# Substitutions in a minibinder against a Paenibacillus protein

The target is a copper amine oxidase N-terminal domain-containing protein from Paenibacillus.

Target sequence: MRKKAKFLLLCLSFMSIFWSTQQIPSINAANSDEFTAKVVLNGKQMNFDPNVIAWNSTTLVPFRQLFEAYSAEVQWDSVTKTVTAKKDDTTIKITMDNFQAWVNDKEYRLTQTPFIAEGTAYVNLRFVSEALGATVSYNKKDNVVLIDWVDDEQK

Starting binder: STEYYNRQMEELRKQMKGNPAAQFPFYQVDKLFEQLEAELKEEGATEEELELLAQFKFMAYQQVYNYFKNQ

A model of the two together, with the target as the first chain:
Amino acid sequence: MRKKAKFLLLCLSFMSIFWSTQQIPSINAANSDEFTAKVVLNGKQMNFDPNVIAWNSTTLVPFRQLFEAYSAEVQWDSVTKTVTAKKDDTTIKITMDNFQAWVNDKEYRLTQTPFIAEGTAYVNLRFVSEALGATVSYNKKDNVVLIDWVDDEQK
Amino acid sequence: STEYYNRQMEELRKQMKGNPAAQFPFYQVDKLFEQLEAELKEEGATEEELELLAQFKFMAYQQVYNYFKNQ
Repeated sequence: MRKKAKFLLLCLSFMSIFWSTQQIPSINAANSDEFTAKVVLNGKQMNFDPNVIAWNSTTLVPFRQLFEAYSAEVQWDSVTKTVTAKKDDTTIKITMDNFQAWVNDKEYRLTQTPFIAEGTAYVNLRFVSEALGATVSYNKKDNVVLIDWVDDEQK
Repeated sequence: STEYYNRQMEELRKQMKGNPAAQFPFYQVDKLFEQLEAELKEEGATEEELELLAQFKFMAYQQVYNYFKNQ
């Protein structure tokens, strides 16, 4: 009884804050277009369709287009909702709605679960890029994710 | 009813179809309230308490919708 009542009161307090902030112009003024970002790979802008999602310092992108840009072989398992991508000696496994991801035999914890929306699976841009040997930075002034990557298969 | 709020939230998602920037916050709201619902059910929540939770979830959906609708 008291634990449930305390939890319900916490939910109501949290929702009251959201309700009040919806009525307060300062919340709307603090909002920016941080919900998307430009992605530049080796100086060339990538045009994702559907578009990139940028939220709370996390950038999510459609997985197939991302892995294709890295010349990685990609497979989707609709039963397990798992992406498996292979490039050279690197295998990446990412499962939707799961914080756990794998680069070869090493487990990693993602900062944000990958997810499916409207038939598109979105994966963590930084995680994938760094797993394939890229350097990822963010230019806050221009709202641009910058990726520097050298394909080991050159030459 | 809970079904009423679920239907209203589905309608808001449909109106934001093709806007991936909006779909992600809807997903985050879903995950938060999925956890809250599981906790309430584990503690023996009544149908009225679960309907109240659905109402709060709908209010969060409205905030997401209003932000992206008005951009």

All structures and effects on affinity, whether gains, losses or no change, are computed rather than measured.

## 1. Tyr27→Phe/Gln63→Glu

Predicted affinity is much lower for binder Tyr27→Phe/Gln63→Glu, and the starting design remains the baseline. Tyr27, in helix 2, hydrogen-bonds to target Asp97 and Thr113 and rests against Phe115, while Gln63, in helix 3, only grazes target Trp19. The mutant has no reliable pose. Either the lost hydroxyl or the added charge could be responsible.

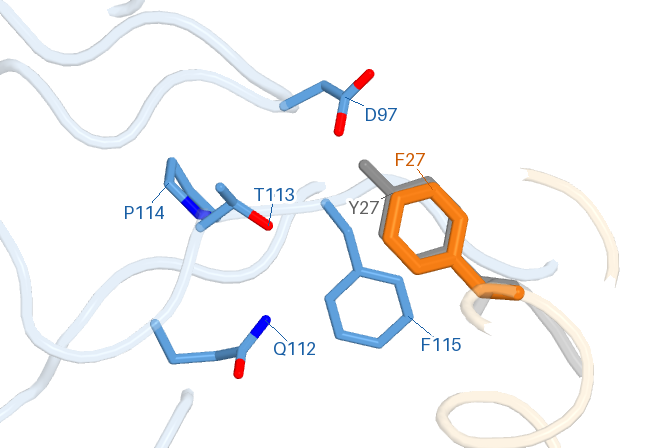
Binder Tyr27→Phe near target Asp97, Thr113 and Phe115, with the old side chain gray, the new one orange and target residues blue. In every panel, a dashed line is a polar contact in that particular model; the text goes by what most predictions agree on, which may be fewer bonds.

## 2. Gln28→Leu/Phe33→Tyr

The calculation favors Gln28→Leu/Phe33→Tyr, which becomes the baseline. Both sites lie in helix 2. Leu28, like the glutamine, only brushes target Trp55 and Gln112, and neither residue at position 33 makes a persistent contact. The contacts therefore explain little, and neither substitution can be credited alone.

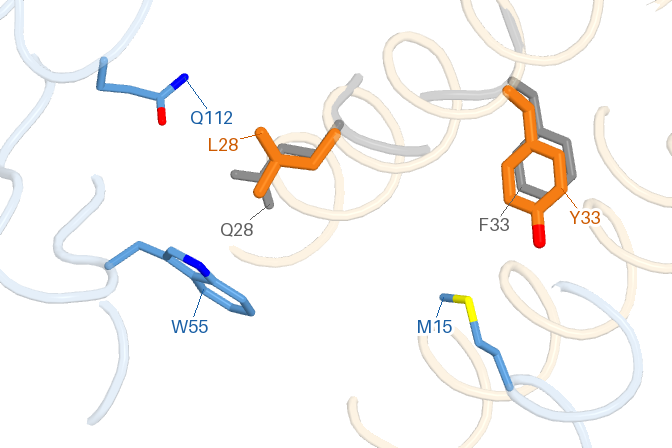
Binder Gln28→Leu/Phe33→Tyr with target Met15, Trp55 and Gln112.

## 3. Gly18→Val/Pro20→Tyr

Gly18→Val/Pro20→Tyr is strongly disfavored by the calculation. In the baseline, the backbone of loop residue Gly18 hydrogen-bonds to target Glu118, and Pro20, in helix 2, sits against target Ile53 and Tyr122. The mutant cannot be placed with confidence. Valine may restrict the loop, or tyrosine may overfill the proline's site.

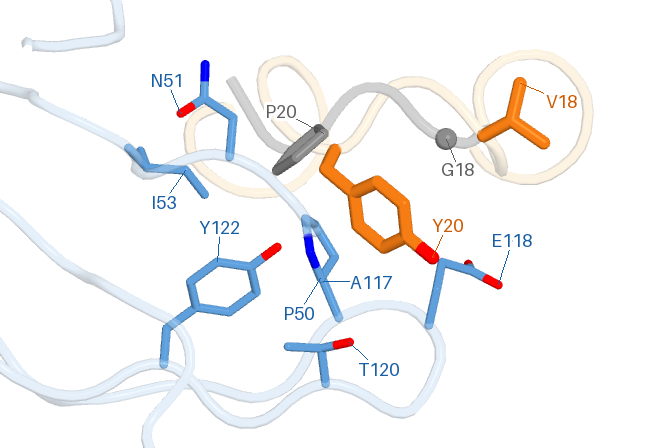
Binder Gly18→Val/Pro20→Tyr near target Ile53, Glu118 and Tyr122.

## 4. Leu52→Asp/Phe56→His

Predicted affinity is essentially unchanged by Leu52→Asp/Phe56→His in helix 3, so the baseline stands. Asp52 loses a marginal contact with target Leu9. His56 keeps the phenylalanine's packing on target Leu12 and Ser13 but not Ser16, and binder Gln63 gains a hydrogen bond to target Trp19. These small changes may offset one another.

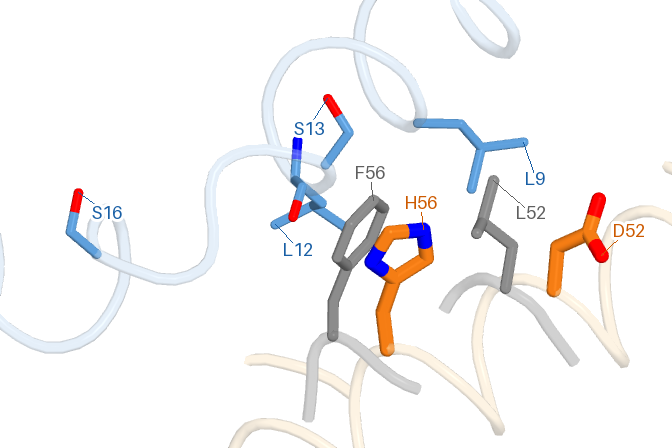
Binder Leu52→Asp/Phe56→His beside target Leu9, Leu12, Ser13 and Ser16.

## 5. Gln23→Lys/Phe56→Tyr

With Gln23→Lys/Phe56→Tyr, predicted affinity is far lower. Baseline Gln23, in helix 2, lies against target Ala117 and Glu118, and Phe56 covers target Leu12, Ser13 and Ser16. No dependable pose emerges, even though lysine could in principle pair with Glu118. Either longer side chain might fit poorly.

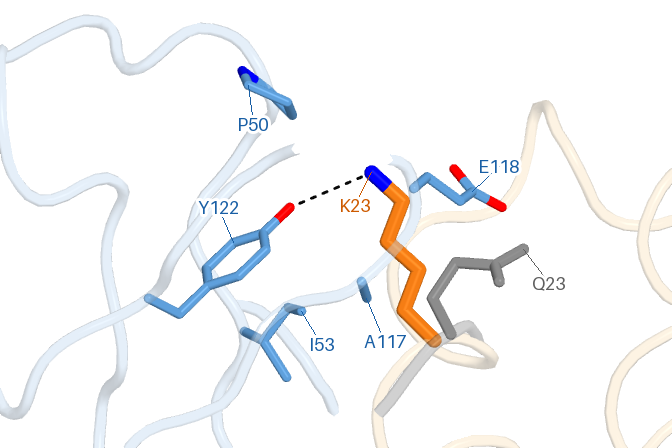
Binder Gln23→Lys near target Ile53, Ala117 and Glu118.

## 6. Leu28→Tyr

The calculation strongly disfavors Leu28→Tyr. The leucine makes only glancing contact with target Trp55 and Gln112, yet replacing it leaves the binding mode uncertain. Since glutamine and leucine are both accommodated, the bulky, rigid ring is a plausible cause.

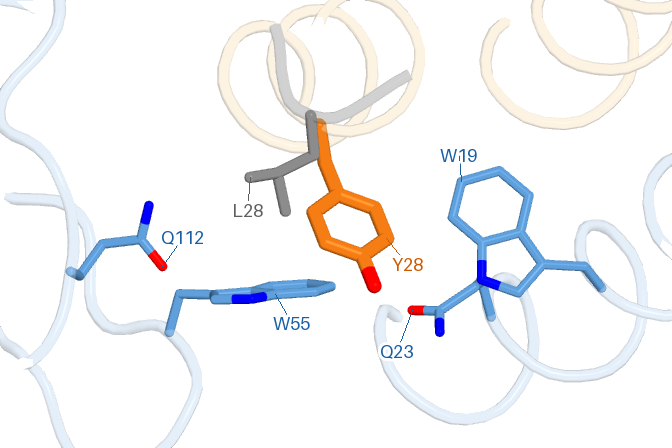
Binder Leu28→Tyr near target Trp19, Trp55 and Gln112.

## 7. Pro25→Lys

Pro25→Lys gives a much higher predicted affinity and joins Leu28 and Tyr33 in the baseline. The proline, in helix 2, touches only target Trp55, whereas lysine reaches both Trp55 and Phe35. Its long aliphatic stem suits aromatic surfaces, and restoring a backbone NH may also steady the helix.

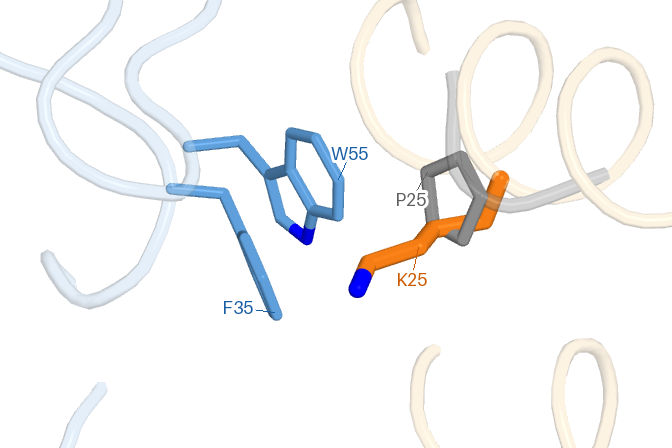
Binder Pro25→Lys with target Phe35 and Trp55.

## 8. Val64→Ile

Val64→Ile leaves predicted affinity about the same and is not retained. Neither side chain at this helix 3 position engages the target consistently, so the extra methylene probably has little to act on.

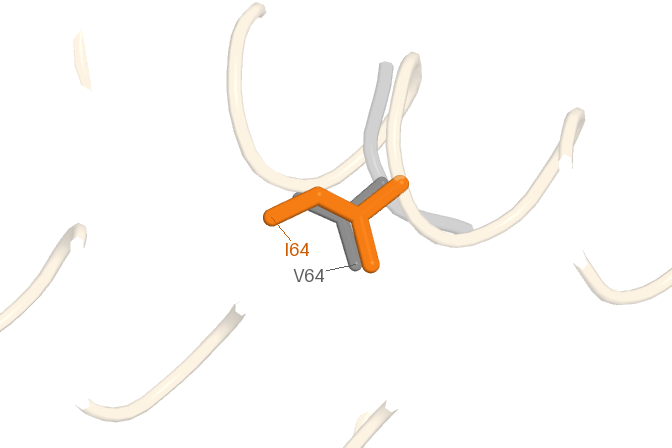
Binder Val64→Ile, with no target residue close enough to draw.

## 9. Asn66→Asp

The calculation is indifferent to Asn66→Asp, and the baseline keeps asparagine. This helix 3 site has no lasting target contact in either form, which likely explains why a negative charge is tolerated.

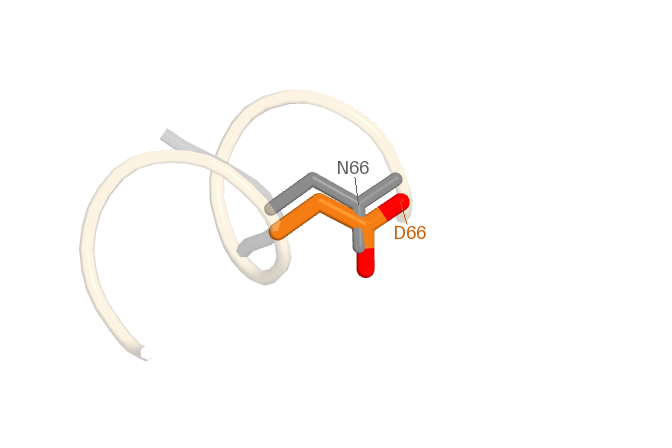
Binder Asn66→Asp, with no target residue near enough to show.

## 10. Val29→Ala/Leu36→Met

Predicted affinity holds level for Val29→Ala/Leu36→Met in helix 2, and neither substitution is kept. Ala29 meets target Trp19, where valine had no regular contact. Met36 retains the leucine's contact with target Leu12 but loses Leu8, while binder Leu53 gains Leu12. Hydrophobic packing appears to be redistributed without net benefit.

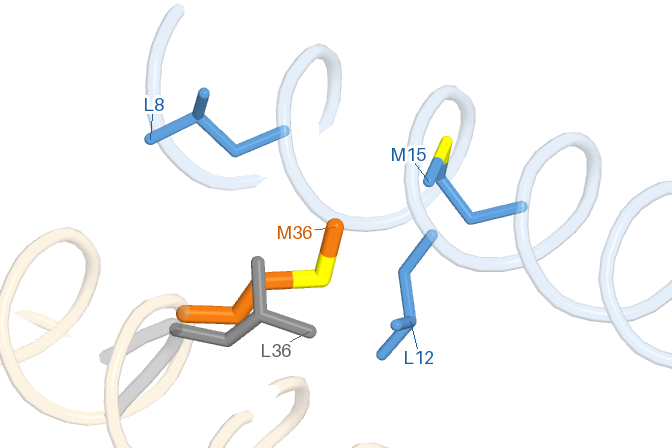
Binder Leu36→Met beside target Leu8, Leu12 and Met15.

## 11. Leu40→Ile

Leu40→Ile is neutral in the calculation, leaving the baseline in place. Leucine, in helix 2, lies against target Ala5, Leu8 and Leu9, and its β-branched isomer maintains none of these contacts. That packing seems to contribute little.

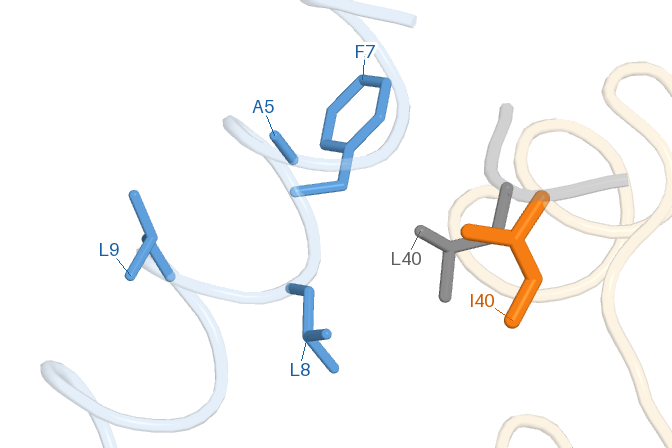
Binder Leu40→Ile near target Ala5, Leu8 and Leu9.

## 12. Leu32→Gln/Leu36→Met

No appreciable change in predicted affinity follows Leu32→Gln/Leu36→Met, so the pair is dropped. Gln32, in helix 2, gains a contact with target Trp19, and Met36 exchanges target Leu8 for Met15 while keeping Leu12. The binder shifts, and its Phe56 leaves target Leu12. This region apparently accepts several packing arrangements.

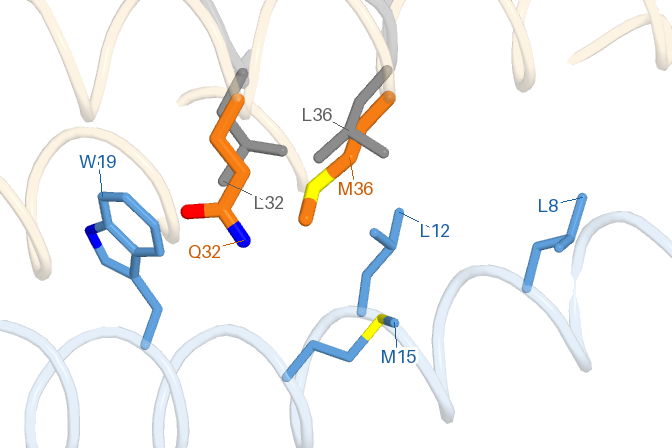
Binder Leu32→Gln/Leu36→Met with target Leu8, Leu12, Met15 and Trp19.

## 13. Glu49→Thr

Glu49→Thr is neither favored nor disfavored by the calculation, and glutamate stays. In helix 3, it forms a salt bridge with target Arg2 and touches Leu9. The shorter, uncharged threonine does neither, the pose moves, and binder Leu40 also loses target Leu9. The salt bridge thus appears dispensable.

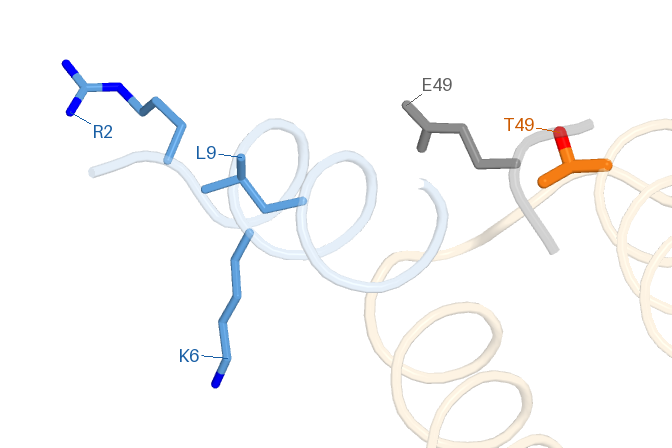
Binder Glu49→Thr near target Arg2, Lys6 and Leu9.

## 14. Glu43→Asp/Tyr67→Phe

For Glu43→Asp/Tyr67→Phe, predicted affinity matches the baseline, which is retained. Glu43, in helix 2, touches only target Lys4. Asp43 adds packing and backbone-mediated hydrogen bonds with target Arg2 and Ala5. In helix 3, Phe67 keeps target Phe35 and adds Ile27 and Ala30, while binder Phe56 picks up target Ser16. Why these additions bring no gain is unclear.

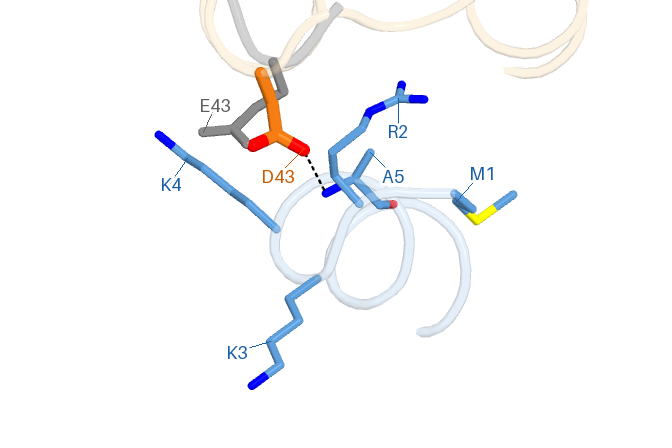
Binder Glu43→Asp near target Arg2, Lys4 and Ala5.

## 15. Tyr27→Phe

Predicted affinity is far lower with Tyr27→Phe alone. The ring still lies against target Phe115 and also touches Asp97, but the hydrogen bonds to Asp97 and Thr113 are gone. This implicates the hydroxyl, whose loss could also account for mutant 1 without any contribution from Glu63.

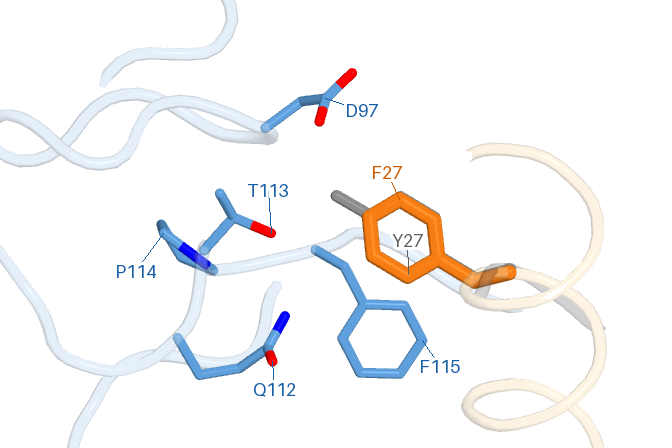
Binder Tyr27→Phe beside target Asp97, Thr113 and Phe115.

## 16. Phe24→Tyr/Glu39→Met

Phe24→Tyr/Glu39→Met, in helix 2, is disfavored by the calculation. Tyr24 keeps the phenylalanine's packing on target Ile53, Trp55, Leu60 and Phe115, and its contact with Gln112 becomes a hydrogen bond. Position 39 only skims target Leu8 in either form. Desolvating a hydroxyl in this largely nonpolar site may cost more than the bond returns, although Met39 cannot be excluded.

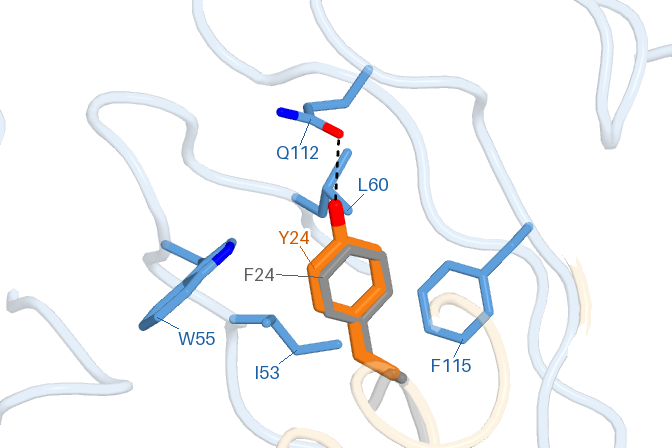
Binder Phe24→Tyr among target Ile53, Trp55, Leu60, Gln112 and Phe115.

## Final design and target preferences

The best design is mutant 7, carrying Pro25→Lys/Gln28→Leu/Phe33→Tyr. Its modelled interface is confident, and its predicted affinity is much higher than that of the starting binder.

Final binder: STEYYNRQMEELRKQMKGNPAAQFKFYLVDKLYEQLEAELKEEGATEEELELLAQFKFMAYQQVYNYFKNQ

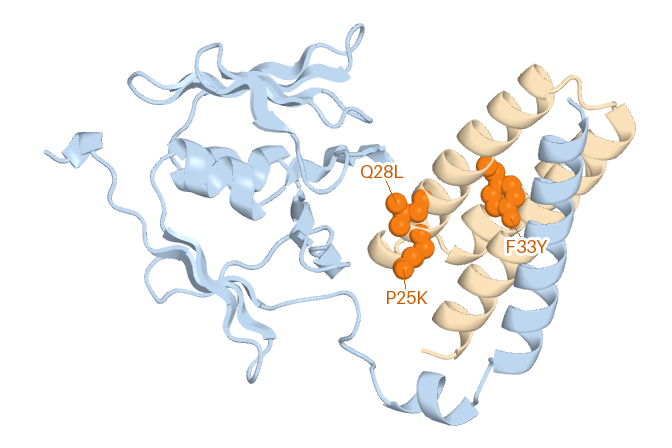
The final complex, with the target pale blue, the binder pale orange and side chains that differ from the start as orange spheres.

The predictions favor an interface centered on binder helix 2. The clearest preferences are tyrosine at 27, hydrogen-bonding to target Asp97 and Thr113, and lysine rather than proline at 25, spanning target Phe35 and Trp55. Nonpolar Phe24 fills the site around target Ile53, Trp55, Leu60 and Phe115, and medium-sized Leu28, favored together with Tyr33, borders Trp55.

Binder Gly18, Pro20 and Gln23 fit around target Ile53, Ala117, Glu118 and Tyr122 and are best preserved, although they were changed only in pairs. Binder Lys31 forms a salt bridge with target Asp97, and Phe68 touches target Phe35, but neither was varied. Contacts from binder positions 36, 40, 43 and 49 to the target's N-terminal region tolerate change, with no predicted gain.

The calculations argue most directly against removing the Tyr27 hydroxyl or placing tyrosine at 28. On the weaker evidence of double mutants, they also discourage larger side chains at 18, 20 and 23, and tyrosine at 24 or 56.